Changes to an antibody Fv against an SRPBCC family protein

The target is an SRPBCC family protein from Hyphomicrobiales: MVEEVDAFVEIEGAKALIDWLGFVPSFHDARLIDIELSSNRSGRLRLEAFRMTDKIDEDGYFILDRRVLVTLTLGEIRAVNLDHFTTIGIVGHMQITRTDKRYRVTWDSSYGVEGCITANSLRIDFEPSHPERAVSEVA

The starting Fv, numbered sequentially along each chain: VH: QVQLQQSGGGLVQPGGSMKIFCAASGFTIDDLNMDWVRQSPEKGLEWVAEIFSERYGYETYYAESVKGRFTITRDDSKSRMSLQMNSLRAEDTGIYYCSGYRDPLVYWGQGTTVTVSS VL: DIQLTQTPLSLPVSLGDQASISCRSSQSIQYGNGYSNLHWYLQKPGQSPKLLIYKASNRASGVPDRFSGSGSGTDFTLKISSVEAEDLGVYFCSQRKRGLTFGGGTKLEIK

Modelled complex:
Amino acid sequence: MVEEVDAFVEIEGAKALIDWLGFVPSFHDARLIDIELSSNRSGRLRLEAFRMTDKIDEDGYFILDRRVLVTLTLGEIRAVNLDHFTTIGIVGHMQITRTDKRYRVTWDSSYGVEGCITANSLRIDFEPSHPERAVSEVA
Amino acid sequence: QVQLQQSGGGLVQPGGSMKIFCAASGFTIDDLNMDWVRQSPEKGLEWVAEIFSERYGYETYYAESVKGRFTITRDDSKSRMSLQMNSLRAEDTGIYYCSGYRDPLVYWGQGTTVTVSS
Amino acid sequence: DIQLTQTPLSLPVSLGDQASISCRSSQSIQYGNGYSNLHWYLQKPGQSPKLLIYKASNRASGVPDRFSGSGSGTDFTLKISSVEAEDLGVYFCSQRKRGLTFGGGTKLEIK
Repeated sequence: MVEEVDAFVEIEGAKALIDWLGFVPSFHDARLIDIELSSNRSGRLRLEAFRMTDKIDEDGYFILDRRVLVTLTLGEIRAVNLDHFTTIGIVGHMQITRTDKRYRVTWDSSYGVEGCITANSLRIDFEPSHPERAVSEVA
Repeated sequence: QVQLQQSGGGLVQPGGSMKIFCAASGFTIDDLNMDWVRQSPEKGLEWVAEIFSERYGYETYYAESVKGRFTITRDDSKSRMSLQMNSLRAEDTGIYYCSGYRDPLVYWGQGTTVTVSS
Repeated sequence: DIQLTQTPLSLPVSLGDQASISCRSSQSIQYGNGYSNLHWYLQKPGQSPKLLIYKASNRASGVPDRFSGSGSGTDFTLKISSVEAEDLGVYFCSQRKRGLTFGGGTKLEIK
């Protein structure tokens, strides 16, 4: 029996992102801004994400910091299933799992595009897009 | 008091148009994701539309029942949100609330009544 | 398309009683990290809804300790340990995991 297990921490590039964020992201409230698929079975998902802390600012809001552009690069894509491919997705939760030799990226969305992509390889790259200056956590 | 203040509303004939407004008093809406929610005896509380803040790209989303007829917009410089309602139907009748949220806080306006009747 | 079903529709109580209100979702509103996107509101007569509980169990600022929320996945409960007159009104649950939807409401009223 092949069982899917959470695979985020083993993805190439994931450790650097986790170290920078301070936690394993679910990409909750991230904007899925780009889905790119090529005929050579390669693909790319790009998300604008951030960290929501449980710290309260002077106006009573949770502090949001560590804005980041995350790129998921998929190789040897095996399946693509997309729903609501009419608008940009606001991600509710993204989960990355693995079986014996394939990654599965699955996300639901509060709004817009959601779906599932399976591929033989997966790499994570990221680029901070707008560092928060006033948040003490950024030390 | 920090509050969302609503204006507009009233009686309109089927097929008519109306615009309703929501403005922040004592704070700004820049960081809030903004919604319109309506309430009627038949359907209770029903989400109508959302416009996200700049952080989320100002994306807009609509309930299927109003898609193509209603347009949500915001002007952060005036701390104001609006809902343009076209091709109004009897089932659009209700109390319309604006709401804004940024976790863990949520704000609601006082509500304004829209009545669609011949 | 997540439907929220509340029970009971009407809940008559005496002041000082415990009250318990149930909300059930048609599908799980729990994220993979374990938290549930379920909120509780109170709407008093002639007023707009007011947030009581966010993410199933967290009290909003200024909400008295007598209010508590629990549950996960599909089944959620709001409890009031000792009902006061100011607690009267209609209670709604809501979710934002998939769009925004509300329960049908539970009217808390004094016998």

Every structure and outcome here is a computed view of the interface, and none comes from an experiment.

The first mutant combines the heavy-chain changes H:F27E, H:G57R, H:R102F and H:P104G, and is predicted to bind more weakly than its parent, the starting design. In the parent, H:P104 rests against target I56, Y61 and F62 (target residues carry no prefix), while H:R102 lies on Y61 and L64 and hydrogen-bonds to the F62 backbone. H:F27 and H:G57 only graze the target. Disturbing CDR-H3 is a plausible cause, but the mutant cannot be placed reliably, and no single change can be blamed.

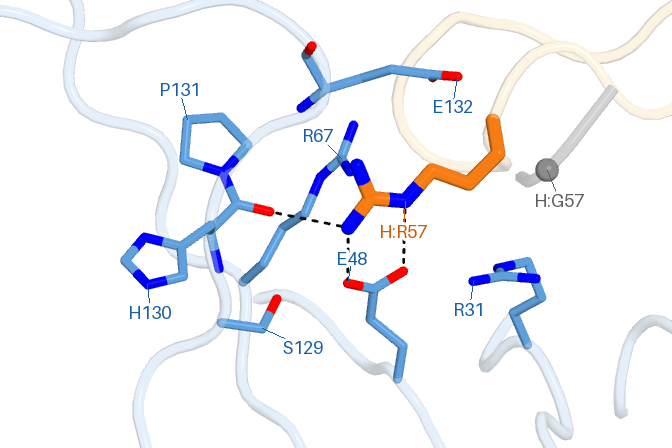
H:G57R with target residues including R31, E48 and R67, showing the old residue in gray, the new in orange and the target's in blue. Each close-up shows one of several predicted models, with close polar atoms joined by dashes; some don't hold up in repeat predictions, and the text doesn't count them.

Combining H:R102E and H:P104V with the light-chain changes L:K97N and L:R98N is predicted to impair binding severely. The parent's L:K97 and L:R98 form salt bridges with D108 and E114, which neutral asparagines cannot keep, and the same two CDR-H3 positions are altered again. Either could matter, since the new pose is too uncertain to interpret.

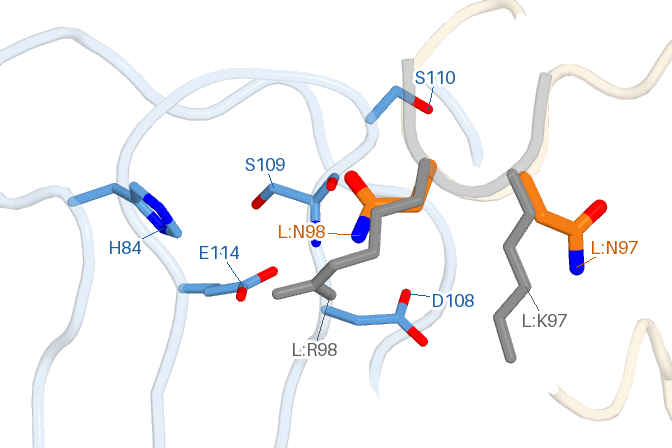
L:K97N and L:R98N laid onto the parent's pose, with target D108, S110 and E114.

With H:D103G alone, computed binding goes down sharply. The aspartate sits against M52 and F62, and its backbone hydrogen-bonds to that of F62. Glycine could in principle keep this bond, but no dependable pose emerges. Perhaps losing the side chain both removes packing and loosens the loop.

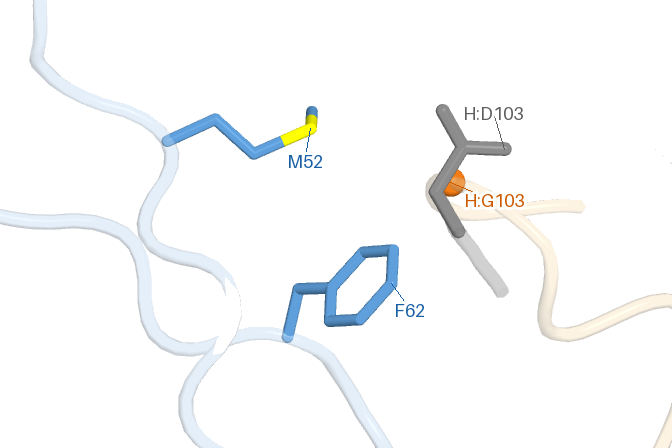
H:D103G laid onto the parent's pose, with target M52 and F62.

H:Y56F leaves predicted binding about the same. The ring still lies against D29 and F50, and the backbone bond to R31 survives, so the hydroxyl seems dispensable in this pose. The parent keeps its tyrosine.

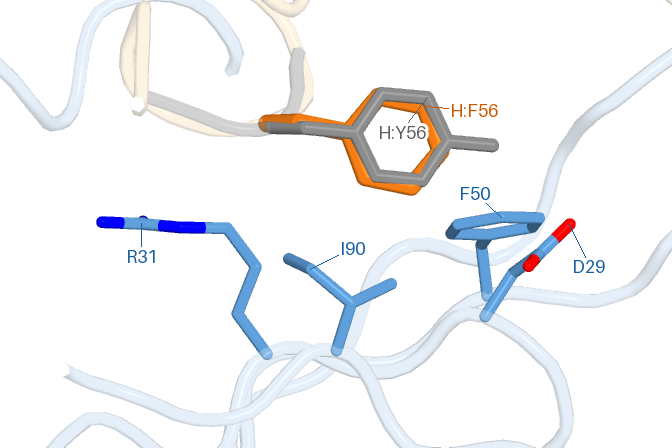
H:Y56F with target D29, R31, F50 and I90.

Next door, H:G57Q is predicted to impair binding. The glycine only brushes R31, and the mutant has no trustworthy placement, so contacts do not explain the result. This part of CDR-H2 may need glycine's small size or backbone freedom, which would also fit the earlier mutant containing H:G57R.

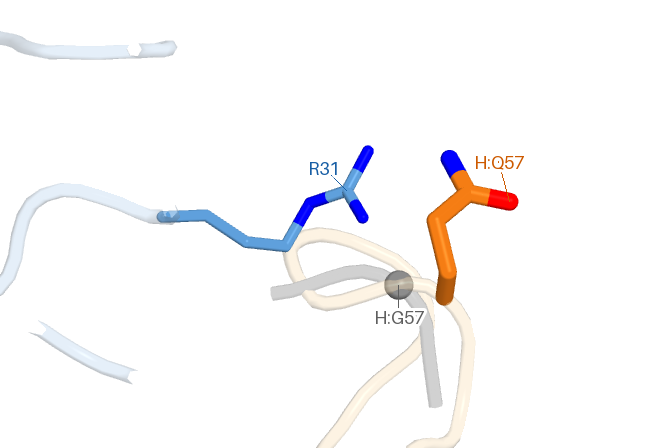
H:G57Q beside target R31.

The H:R55F mutant is predicted to bind more tightly and becomes the parent. The arginine lay against F50 and L64 but brought its positive charge close to R67. Phenylalanine keeps F50 and also packs against E48, R67 and V135, so the gain probably comes from replacing a repulsion with a well-seated ring. The pose shifts too: H:Y56 gains a hydrogen bond to the D29 backbone, while H:L32 leaves target Y61, and H:W47 and H:E50 stop packing against Y111.

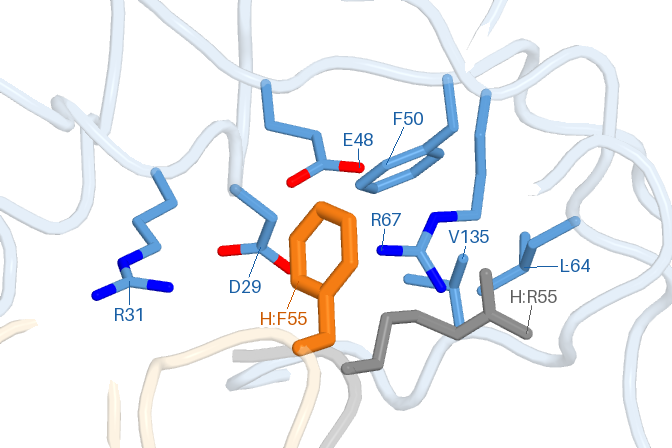
H:R55F with target E48, F50, L64, R67 and V135.

Adding H:D30E, H:S53I, H:D103E and L:R98K is predicted to improve binding, and all four are carried forward. Where H:S53 skimmed S136, isoleucine makes a hydrophobic contact with V135. H:E103 retains the hold on F62 and, like the aspartate, sits near the like-charged E137. L:K98 preserves the bonds to E114 and the S109 backbone, and H:E30 stays off the target. The isoleucine is the most visible difference, but its contribution is not isolated.

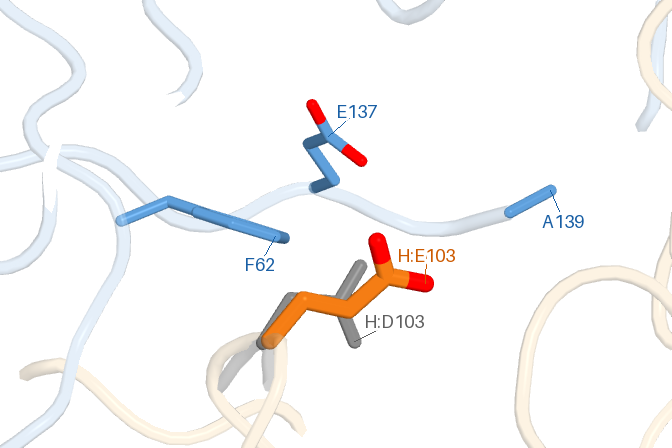
H:D103E with target F62, E137 and A139.

Computed binding is essentially unchanged by H:F52L, which is not kept. Phenylalanine packs against I90, Y111 and V138, whereas leucine just reaches I90 and V138. Elsewhere, the losses include the salt bridge from H:E54 to R67, while H:L32 returns to target Y61. The contacts do not readily explain why the thinner packing is tolerated.

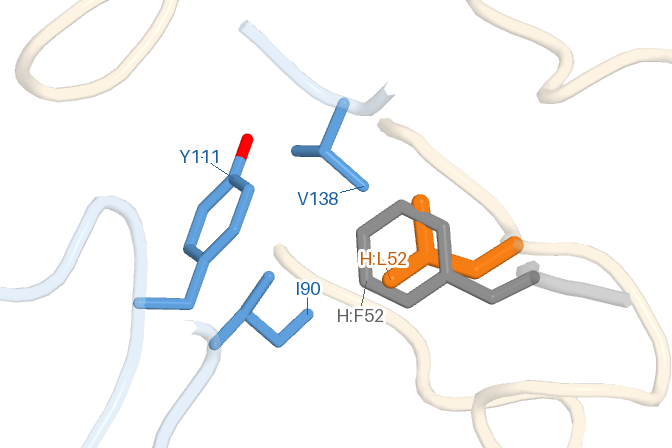
H:F52L with target I90, Y111 and V138.

With L:Y31W, computed binding goes up, and this mutant takes over as the parent. Tyrosine covered H28 and G92; tryptophan keeps both and extends across D108, S110 and A139. The broader ring presumably outweighs the loss of L:R96's contact with A139 and L:K97's backbone bond to S110.

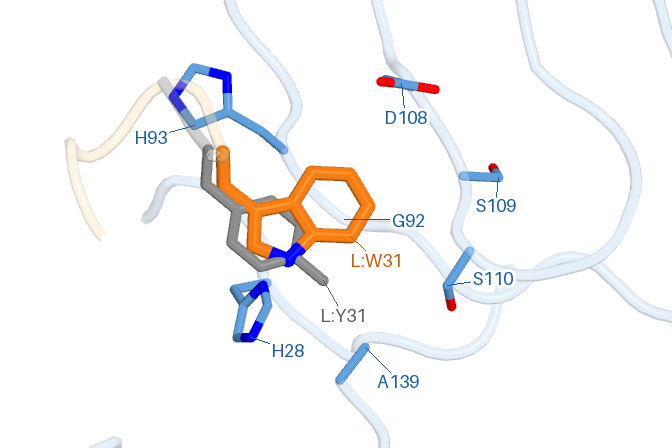
L:Y31W with target H28, G92, D108, S110 and A139.

A mutant carrying H:E50R, H:I53G, H:F55M and H:P104A is predicted to bind far more weakly. Methionine keeps only F50 of the phenylalanine's partners, and alanine gives up the proline's seat on I56, Y61 and F62. H:R50 still hydrogen-bonds to Y111, while H:G53 loses what in this parent is only a glancing touch on S136. The pose moves, breaking contacts with S136, E137 and V138. Lost packing in both loops is a likely cause, though the changes cannot be separated.

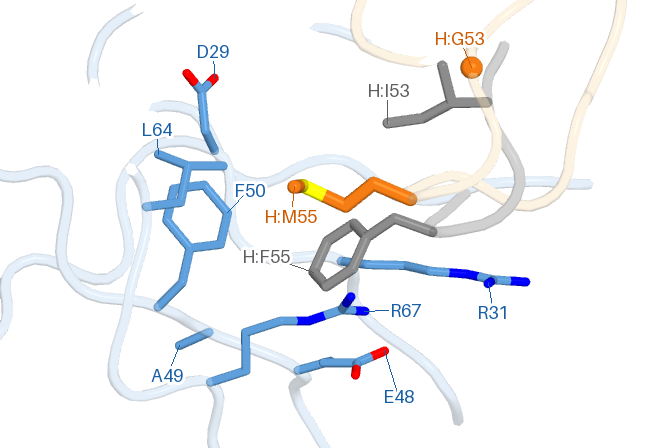
H:F55M and H:I53G with target R31, E48, F50 and R67.

H:N33T is predicted to impair binding greatly. The asparagine hydrogen-bonds to S136 and the E137 backbone, whereas threonine finds no lasting partner. As the pose shifts, H:D31, H:F52 and H:F55 also let go of S136, V138 and V135, respectively. The amide appears to anchor the target's C-terminal segment in a way that a shorter, branched side chain cannot.

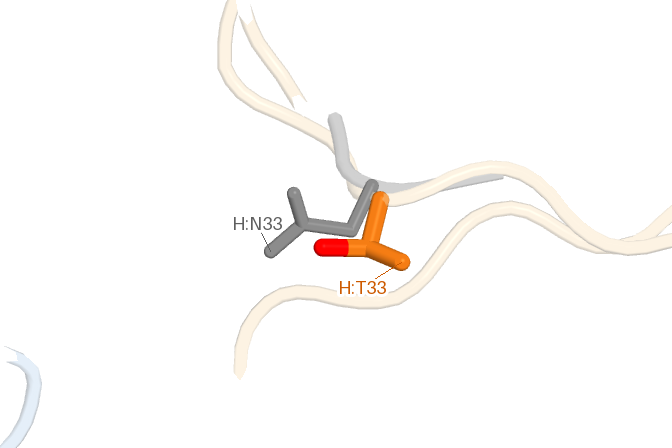
H:N33T, with the parent laid onto the mutant's pose.

L:Y35F makes little difference to predicted binding, so the parent stands. The tyrosine has no stable contact in this parent. Phenylalanine settles against H28, but H:Y61 comes away from I88, and the two effects may cancel.

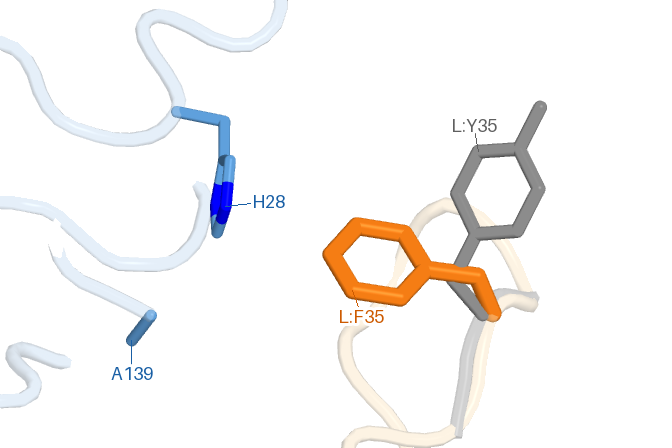
L:Y35F with target H28 and A139.

The L:G99L mutant is predicted to bind about as tightly as the parent and is set aside. Leucine turns glycine's faint approach to S110 and Y111 into packing against Y111, while H:R102 loses its salt bridge to D57. There seems to be room for a side chain here, without a net benefit.

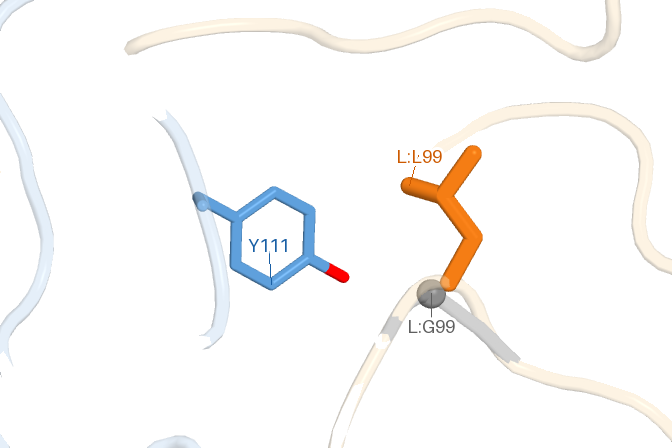
L:G99L beside target Y111.

When H:F52I, H:Y101K, H:L105G and L:G99S are made together, computed binding goes down steeply. H:Y101 packed against V138 and hydrogen-bonded to its backbone; lysine offers only a backbone bond to S136. H:G105 gives up most of the leucine's contact with G60 and Y61, H:I52 scarcely reaches I90, and L:S99 holds nothing. Since H:F52L and L:G99L were tolerated, suspicion falls on the two CDR-H3 changes, though neither is tested alone.

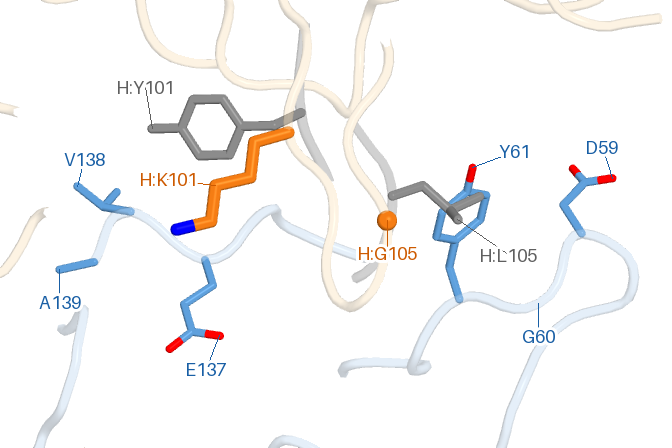
H:Y101K and H:L105G with target G60, Y61, E137 and V138.

The best design carries H:D30E, H:S53I, H:R55F, H:D103E, L:Y31W and L:R98K. It is predicted to bind far more tightly than the start, with a confidently modelled interface.

Its sequence: VH: QVQLQQSGGGLVQPGGSMKIFCAASGFTIEDLNMDWVRQSPEKGLEWVAEIFIEFYGYETYYAESVKGRFTITRDDSKSRMSLQMNSLRAEDTGIYYCSGYREPLVYWGQGTTVTVSS VL: DIQLTQTPLSLPVSLGDQASISCRSSQSIQWGNGYSNLHWYLQKPGQSPKLLIYKASNRASGVPDRFSGSGSGTDFTLKISSVEAEDLGVYFCSQRKKGLTFGGGTKLEIK

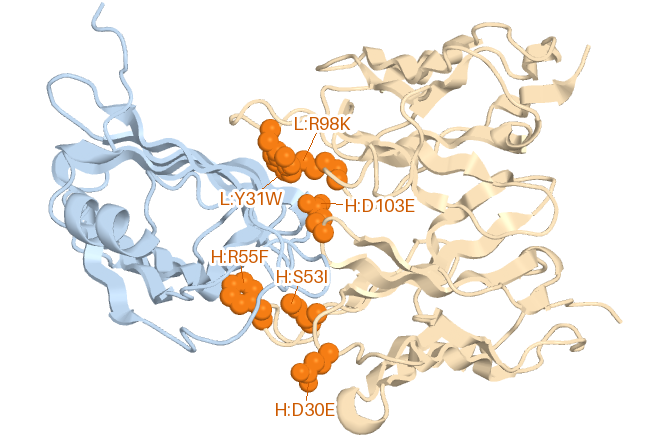
The whole final complex, with the target pale blue, the binder pale orange and the side chains that differ from the start as orange spheres.

Against this target, the predictions most clearly favor two aromatic residues: phenylalanine at H:55, in place of a positive charge beside F50 and R67, and tryptophan at L:31, spanning H28, G92, D108 and S110. They also favor a hold on the C-terminal segment, through asparagine at H:33 and probably tyrosine at H:101. CDR-H3 covers the target loop around Y61 and F62, with aspartate or glutamate at H:103 and packing from H:R102, H:P104 and H:L105, while a basic residue at L:98 pairs with E114. Support for these last four positions comes only from contacts and combined changes.

The predictions argue against glycine at H:103, threonine at H:33 and a long side chain at H:57, and less directly against trimming the nonpolar side chains of CDR-H3. Removing the hydroxyl from H:Y56 or L:Y35, or placing leucine at H:52 or L:99, is tolerated but brings no computed gain.